# Side-chain replacements in an antibody Fv against phosphopantetheine adenylyltransferase

A tryptophan stands out on one face of phosphopantetheine adenylyltransferase from Micromonosporaceae. It ends a strand bearing acidic residues, near helices that mix small side chains with arginines.

The target sequence is: MTVTSDRGAAPVHGSLAVYPGTFDPFTPGHRDLVARARVVFDRIIVLLAVNADKRPTAEATTRAVLVRDAMPAAWGNVEVDTWTGLTTAYCLRRGATVIVRGVRTAVDLHYEYQLAAMNEKLGIQTVWLPARPQLAATSSTVARAYRSAQSARPSLNADD

The starting heavy-chain and light-chain variable domains are: VH: EVQLQQSGAELVRPGALVKLSCKASGFTITSNQIHWVKQRPEQGLEWIGWILSGNGYIIYDPRFRGKASITADTSSNTAYLQLSSLTSEDAAVYYCATIHNTPFFAIAYWGQGTTLTVSA VL: DIQMTQSPSSLFASLGGKVTITCKASQDVFLRLAWFQHKPGKGPRLLIHYSTKLGPGIPSRFSGSGSGRDYSFSISNLEPEDIATYYCLQDYATTTFGGGTKLEIK

Structure prediction before any mutation:
Amino acid sequence: MTVTSDRGAAPVHGSLAVYPGTFDPFTPGHRDLVARARVVFDRIIVLLAVNADKRPTAEATTRAVLVRDAMPAAWGNVEVDTWTGLTTAYCLRRGATVIVRGVRTAVDLHYEYQLAAMNEKLGIQTVWLPARPQLAATSSTVARAYRSAQSARPSLNADD
Amino acid sequence: EVQLQQSGAELVRPGALVKLSCKASGFTITSNQIHWVKQRPEQGLEWIGWILSGNGYIIYDPRFRGKASITADTSSNTAYLQLSSLTSEDAAVYYCATIHNTPFFAIAYWGQGTTLTVSA
Amino acid sequence: DIQMTQSPSSLFASLGGKVTITCKASQDVFLRLAWFQHKPGKGPRLLIHYSTKLGPGIPSRFSGSGSGRDYSFSISNLEPEDIATYYCLQDYATTTFGGGTKLEIK
């Protein structure tokens, strides 16, 4: 809860946030979250997290291009990149001070709070945006799959 | 288009201080990293550090801490490299550069370089 | 700190030929490796980034490959304009250049 910012604050100029996930696939829910985040921050990097123990580089590189193409070209403040390693290391490498995460449930917030506290020691703030209800008119199987895909990104750092 | 225009050649004495400039056009330095790189004739290229002036983030290679100071003036869209306590080891060509942001970042656009000569 | 070992330090080649330059990183740089051309009096020119991706306006006779710690860069159909010094760069962990390769064409 750090981001509905004071319009007069000069430090918000040039703010750079990172939205990490596997994005396999990049869903309408992910796109909606980017649409909301991009009006809050000067720039957003949609960061495709690559598993450090597997080298699917061509796959992740191809997905990064597809993810960018799934968003309007008019979103000039949205970038896409890939990263193997900790998201906070990427943030430090790029000068990003904010990680944006989608949150579906209050249970997710417990894990997110502990992760955010650790990231703050590195000077990196966490912003949570509620995931909108999506695909509510679809079958429960598809809705469950979408929820599972979204929750898998937060659980990369949580062992349940 | 993206351009980086660097200040002209400098001739300075040992022990002095110099401030080199890098003016950006085609983008704002508040939203993109400005890198500084040193080139000595026999030593190749050495990365000094970068600044992202929008959030005030500055990173240095440890070898240049205490030697180099990177700053920016957002109103003039200009980045600066200040070098202190100059010695013959500081005589080099200094480049500024910025990154290509989409989809995969890379140092891509470079200034023409500024030659620094240090003489007694 | 990631060390970049670039070889060879110099090359002689013929017009129309092909050359290959290599860089070995001291650790995995996860495709965050770029290749630059540098001519005296000018700033370096980005040729290849992310191991294999051509920079803007770069002809396809320039190519890159590799992953992990081992990367290669090739120029085919050599032209007189290719006389230059070539550098690799990793930017996964800070930023480190290779030692450079001076290309001469006879």

Numbering runs sequentially along each chain and follows no antibody scheme. All structures and outcomes here are computed predictions, with no assay behind them. Each round modifies the best design so far, called the parent sequence.

## Round 1: heavy-chain Phe105Ser/light-chain Phe30Ser

Serines replace heavy-chain Phe105, which rests against target Tyr90, Arg93 and Arg94, and light-chain Phe30, which covers target Thr84. The predicted verdict is severely detrimental. The variant cannot be placed reliably on the target. Serine probably leaves too little nonpolar surface, although either replacement could be responsible.

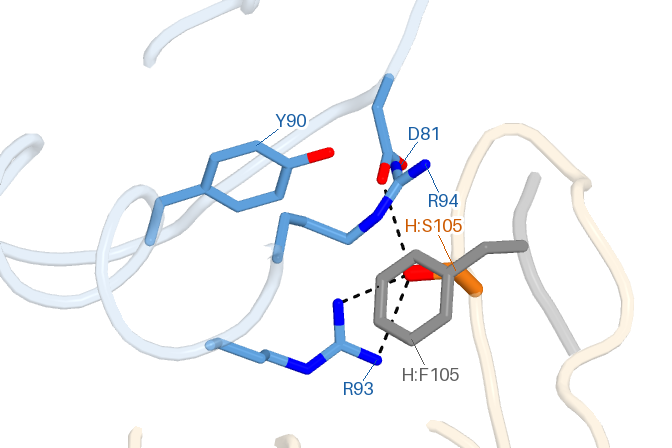
Heavy-chain Phe105Ser is shown with the old side chain in gray, the new in orange, and target Tyr90, Arg93 and Arg94 in blue. The close-ups each come from a single predicted structure, whose polar contacts are dashed; the text counts only contacts that most of the models share.

## Round 2: heavy-chain Phe104Val/Phe105Lys

Heavy-chain Phe104, lying against helical target residues Thr61 and Ala64, becomes valine, while Phe105, beside the target arginines, becomes lysine. The target is predicted to associate far less readily with this variant than with the parent sequence. No dependable arrangement emerges. Lysine may be repelled by the arginines, and valine may be too short to reach the helix.

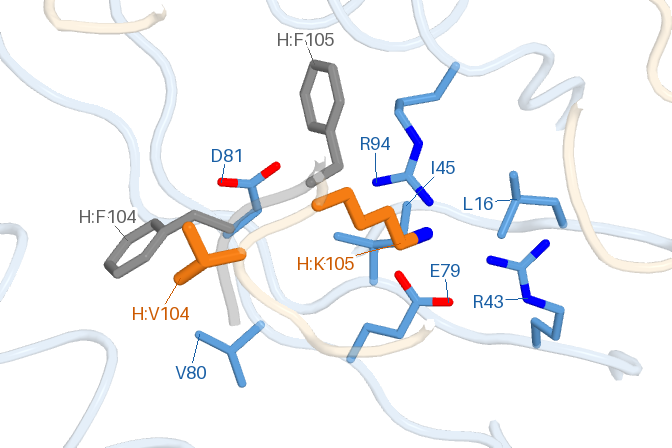
Heavy-chain Phe104Val/Phe105Lys is overlaid on the parent pose near target Glu79, Val80, Asp81 and Arg94.

## Round 3: heavy-chain Asn55Ser/Phe104Gln

Serine replaces heavy-chain Asn55, which hydrogen-bonds to the backbone of target Gly95, and glutamine replaces the helix-facing Phe104. The modelled complex binds much less tightly, and its geometry is uncertain. Burying an amide against the helix could be costly, as could shortening the hydrogen-bonding side chain.

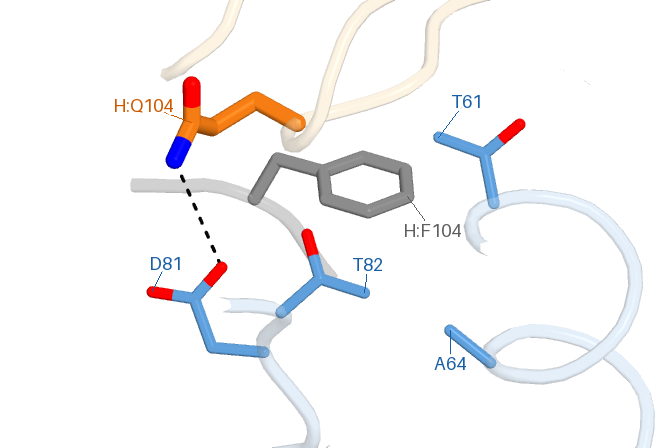
Heavy-chain Phe104Gln appears with target Thr61, Ala64, Asp81 and Thr82.

## Round 4: heavy-chain Asn101His/Phe105Val

Heavy-chain Asn101, in contact with target Glu79, becomes histidine, and Phe105 exchanges its ring beside target Arg94 for valine. The prediction is a large regression. No new contacts can be assigned. Every variant lacking heavy-chain Phe105 has fared badly, which suggests, without isolating it, that the broad ring matters.

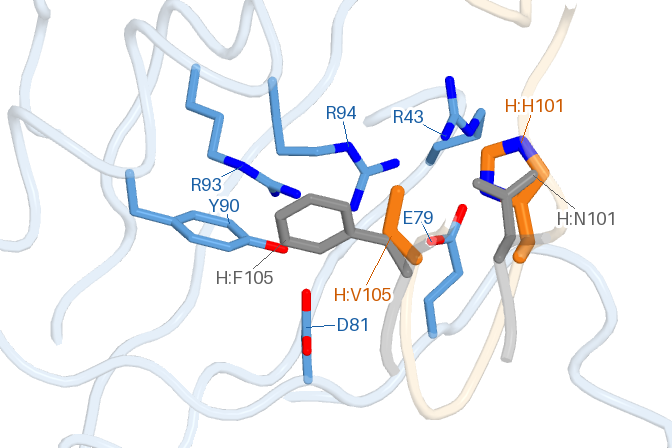
Heavy-chain Asn101His/Phe105Val appears with target Glu79, Tyr90, Arg93 and Arg94.

## Round 5: heavy-chain Phe104Tyr/light-chain Phe30Ser

Heavy-chain Phe104 gains a hydroxyl near target Thr61 and Ala64, while serine replaces light-chain Phe30 over target Thr84. The pair is computed to be strongly detrimental, and no trustworthy complex results. The hydroxyl may fit poorly, but the light-chain replacement, shared with round 1, could explain the loss alone.

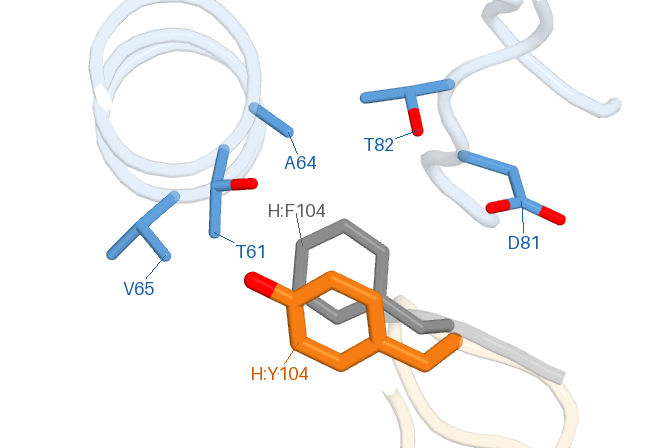
Heavy-chain Phe104Tyr is overlaid on the parent pose near target Thr61, Ala64 and Val65.

## Round 6: heavy-chain Leu52Tyr/Tyr57Phe

Heavy-chain Leu52 and Tyr57, both against the target loop at Gly95, become tyrosine and phenylalanine. The variant is expected to associate about as readily as the parent sequence, which is retained. Heavy-chain Tyr52 meets target Leu16, and Phe57 meets target Leu92 and Gly95. Heavy-chain Thr30 gains contact with target His13, while heavy-chain Phe105 leaves target Tyr90. These packing changes seem to balance.

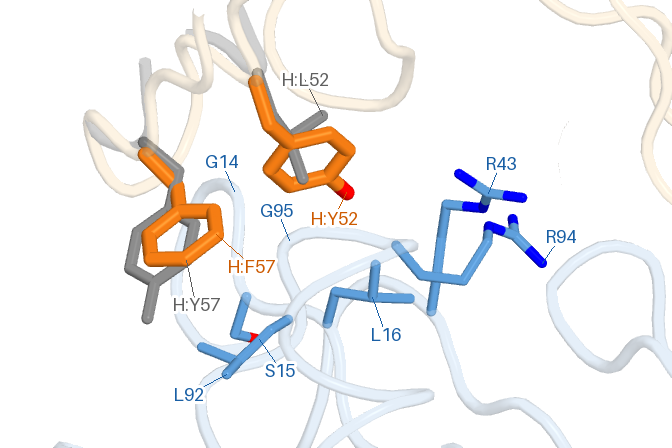
Heavy-chain Leu52Tyr/Tyr57Phe appears with target Leu16, Leu92 and Gly95.

## Round 7: heavy-chain Gln33Glu/Pro103Val

Glutamate replaces heavy-chain Gln33, which hydrogen-bonds to the backbone of target Arg93 and Arg94. Valine replaces heavy-chain Pro103, which only grazes target Val80 and Asp81. The result is a predicted improvement and becomes the parent sequence.

Heavy-chain Glu33 forms a salt bridge with target Arg94, and Val103 settles against target Ala64 and Arg68. Heavy-chain Phe104 adds contact with target Val65 and a backbone hydrogen bond to target Val80, although some packing on target Gly95 and Tyr90 disappears. Charge pairing may help, as may freeing the loop from proline's constraint; their contributions cannot be separated.

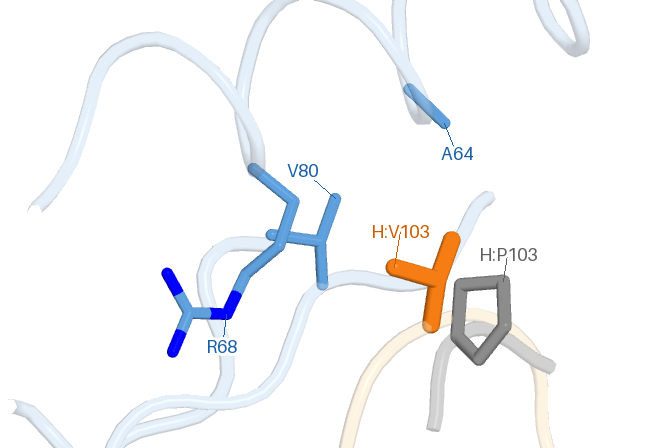
Heavy-chain Pro103Val appears with target Ala64, Arg68 and Val80.

## Round 8: light-chain Phe30Ser/Ala93Phe

Light-chain Phe30, against target Thr84, becomes serine, and Ala93, which has no stable target contact, becomes phenylalanine. The computed effect is highly detrimental, leaving the binding mode unresolved. The added ring apparently cannot compensate for the one removed, and may itself crowd its loop.

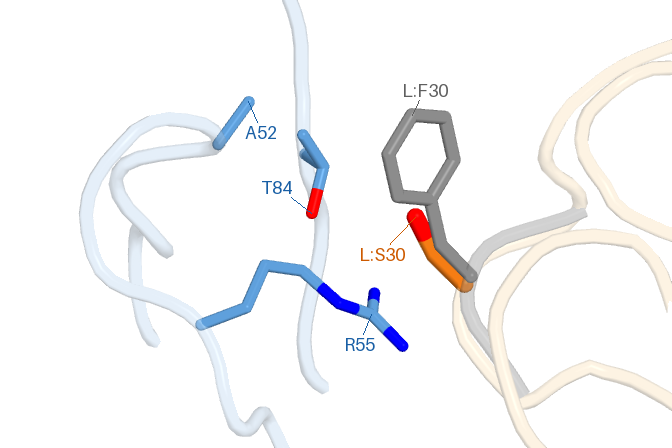
Light-chain Phe30Ser is overlaid on the parent pose near target Ala52, Arg55 and Thr84.

## Round 9: heavy-chain Phe104Leu/light-chain Lys53Leu

Leucines replace heavy-chain Phe104, now against target Thr61, Ala64 and Val65, and light-chain Lys53, which brushes target Thr61. The target is predicted to associate more readily with this variant, and both replacements enter the parent sequence.

Heavy-chain Leu104 keeps its contacts with target Thr61 and Ala64 and the backbone bond to Val80. New hydrogen bonds join heavy-chain Asn32 to target Arg43 and light-chain Tyr50 to target Asp81. Leucine, longer than valine, less polar than glutamine and smaller than either aromatic, may suit the helix best. Removing a lysine near an arginine-rich site could also contribute.

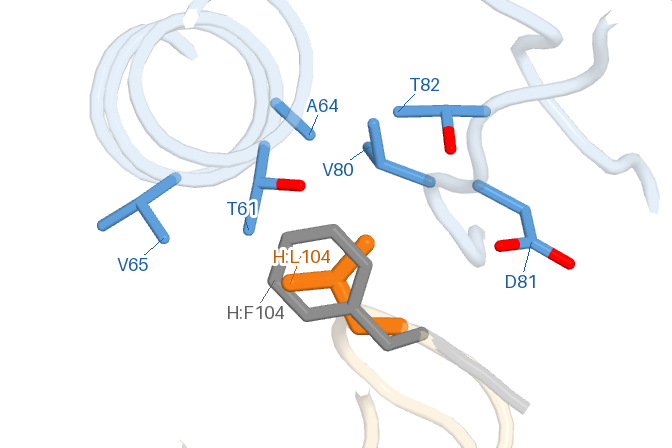
Heavy-chain Phe104Leu appears with target Thr61, Ala64, Val65 and Val80.

## Round 10: heavy-chain Leu52Gln/light-chain Arg32Gln

Glutamines replace heavy-chain Leu52 and light-chain Arg32. The leucine currently touches target Leu16 and Gly95. The arginine forms a salt bridge with target Asp81, hydrogen-bonds to the Thr82 backbone and lies against Trp83. The complex is predicted to bind far less tightly and has no convincing orientation. Loss of the arginine is a plausible cause, since glutamine lacks its charge and reach.

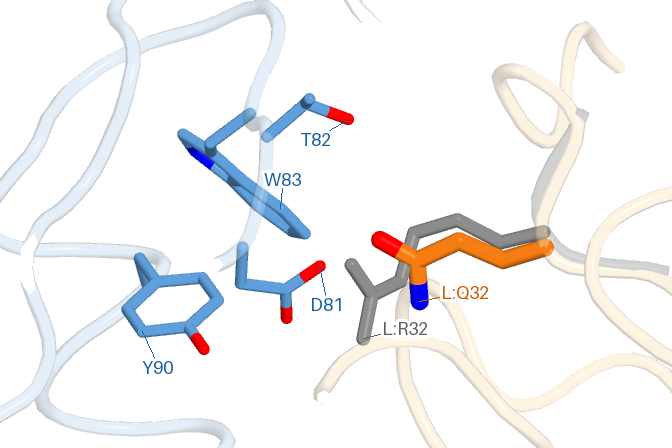
Light-chain Arg32Gln is overlaid on the parent pose near target Asp81, Thr82 and Trp83.

## Round 11: heavy-chain Leu52Gln/His100Arg

Heavy-chain Leu52, against target Leu16 and Gly95, again becomes glutamine, while His100, lacking a consistent target contact, becomes arginine. The prediction is a regression, though smaller than in round 10. Heavy-chain Gln52 merely skims the surface. Heavy-chain Arg100 pairs with target Glu79 but approaches target Arg43, which loses its bond to heavy-chain Asn32. Repulsion and poorer packing probably outweigh the new salt bridge.

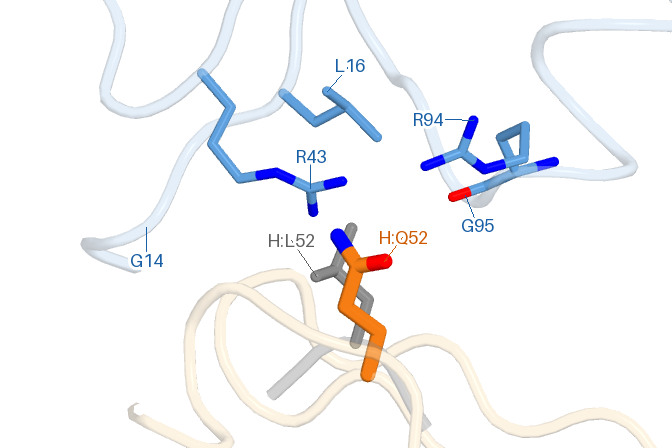
Heavy-chain Leu52Gln appears with target Gly14, Leu16, Arg43, Arg94 and Gly95.

## Round 12: light-chain Arg32Gln/Ala93Phe

Glutamine replaces light-chain Arg32, the partner of target Asp81, and phenylalanine replaces the unengaged light-chain Ala93. The modelled verdict is sharply detrimental, with no interpretable interface. The missing salt bridge may be responsible, although the same phenylalanine also accompanies the loss in round 8.

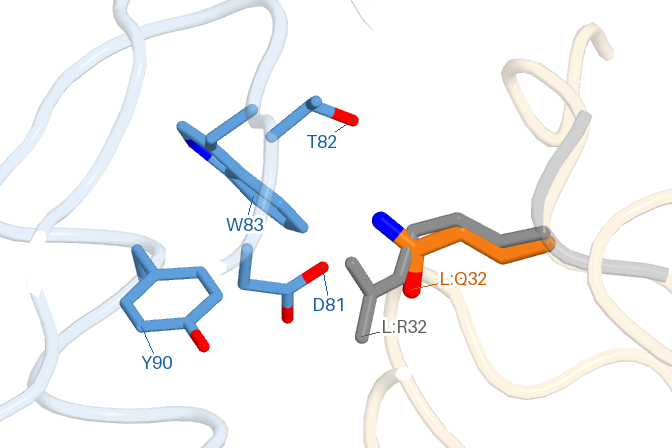
Light-chain Arg32Gln is superimposed on the parent pose beside target Asp81, Trp83 and Tyr90.

## Round 13: heavy-chain Ser31Arg/light-chain Arg32Gln

Heavy-chain Ser31, whose backbone hydrogen-bonds to target Arg43, becomes arginine, while light-chain Arg32 on the target strand becomes glutamine. The partners are expected to associate much less readily, and their placement is unreliable. Positive charge beside target Arg43 may compound the loss at the strand.

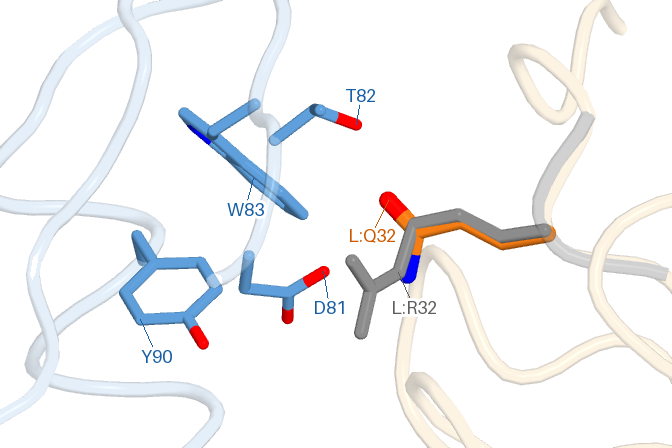
Light-chain Arg32Gln is laid onto the parent pose with target Asp81, Thr82 and Trp83.

## Round 14: light-chain Phe30Ser/Arg32Gln

Light-chain Phe30 and Arg32, which together span target Asp81 to Thr84, become serine and glutamine. The computed complex binds far less tightly than that of the parent sequence, and its contacts cannot be trusted. The smaller, neutral side chains presumably leave this stretch poorly covered.

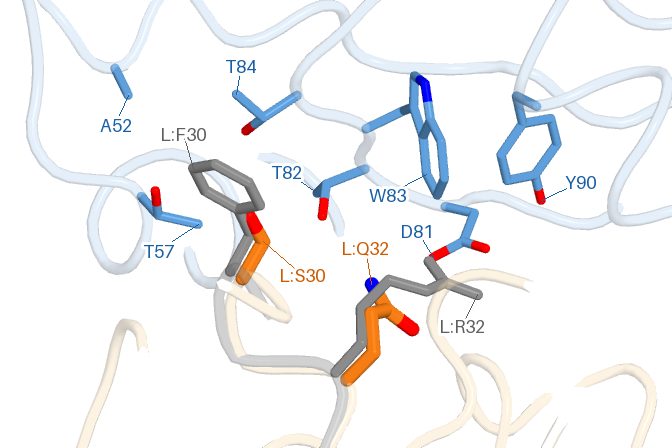
Light-chain Phe30Ser/Arg32Gln is overlaid on the parent pose near target Asp81, Thr82, Trp83 and Thr84.

## The resulting design and the target's preferences

The best design carries heavy-chain Gln33Glu/Pro103Val/Phe104Leu and light-chain Lys53Leu. It has a confidently modelled interface and is predicted to bind far better than the starting design.

Its sequence is: VH: EVQLQQSGAELVRPGALVKLSCKASGFTITSNEIHWVKQRPEQGLEWIGWILSGNGYIIYDPRFRGKASITADTSSNTAYLQLSSLTSEDAAVYYCATIHNTVLFAIAYWGQGTTLTVSA VL: DIQMTQSPSSLFASLGGKVTITCKASQDVFLRLAWFQHKPGKGPRLLIHYSTLLGPGIPSRFSGSGSGRDYSFSISNLEPEDIATYYCLQDYATTTFGGGTKLEIK

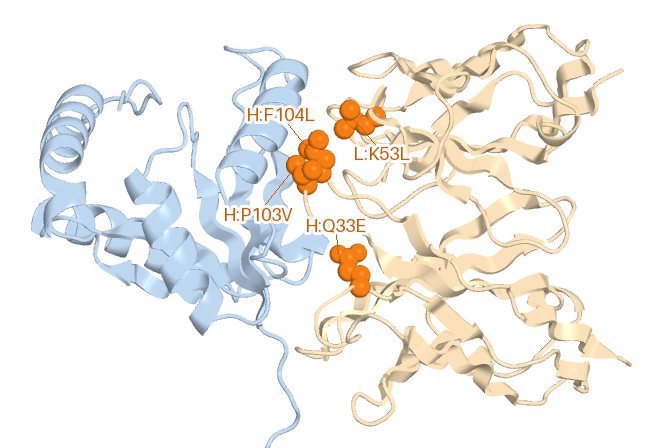
The whole complex shows the target in pale blue, the binder in pale orange and the replaced side chains as orange spheres.

Along the target's Asp81 to Thr84 stretch, the predictions favor keeping light-chain Arg32 and an aromatic at light-chain position 30, supported by hydrogen bonds from light-chain Tyr50 and Tyr92. Against the helix bearing target Ala64, they favor aliphatic heavy-chain Val103 and Leu104, with the loop backbone bonded to target Val80. Around target Arg94, they favor an acid at heavy-chain position 33 and the ring of heavy-chain Phe105. Heavy-chain positions 52 and 57 appear more permissive, provided they retain bulky packing groups.

The predictions disfavor neutralizing light-chain Arg32, shrinking light-chain Phe30, replacing heavy-chain Phe105 with a small or basic residue, placing glutamine at heavy-chain position 52 or 104, and adding positive charge near target Arg43. Because all replacements come in pairs, each preference for a single position remains an inference.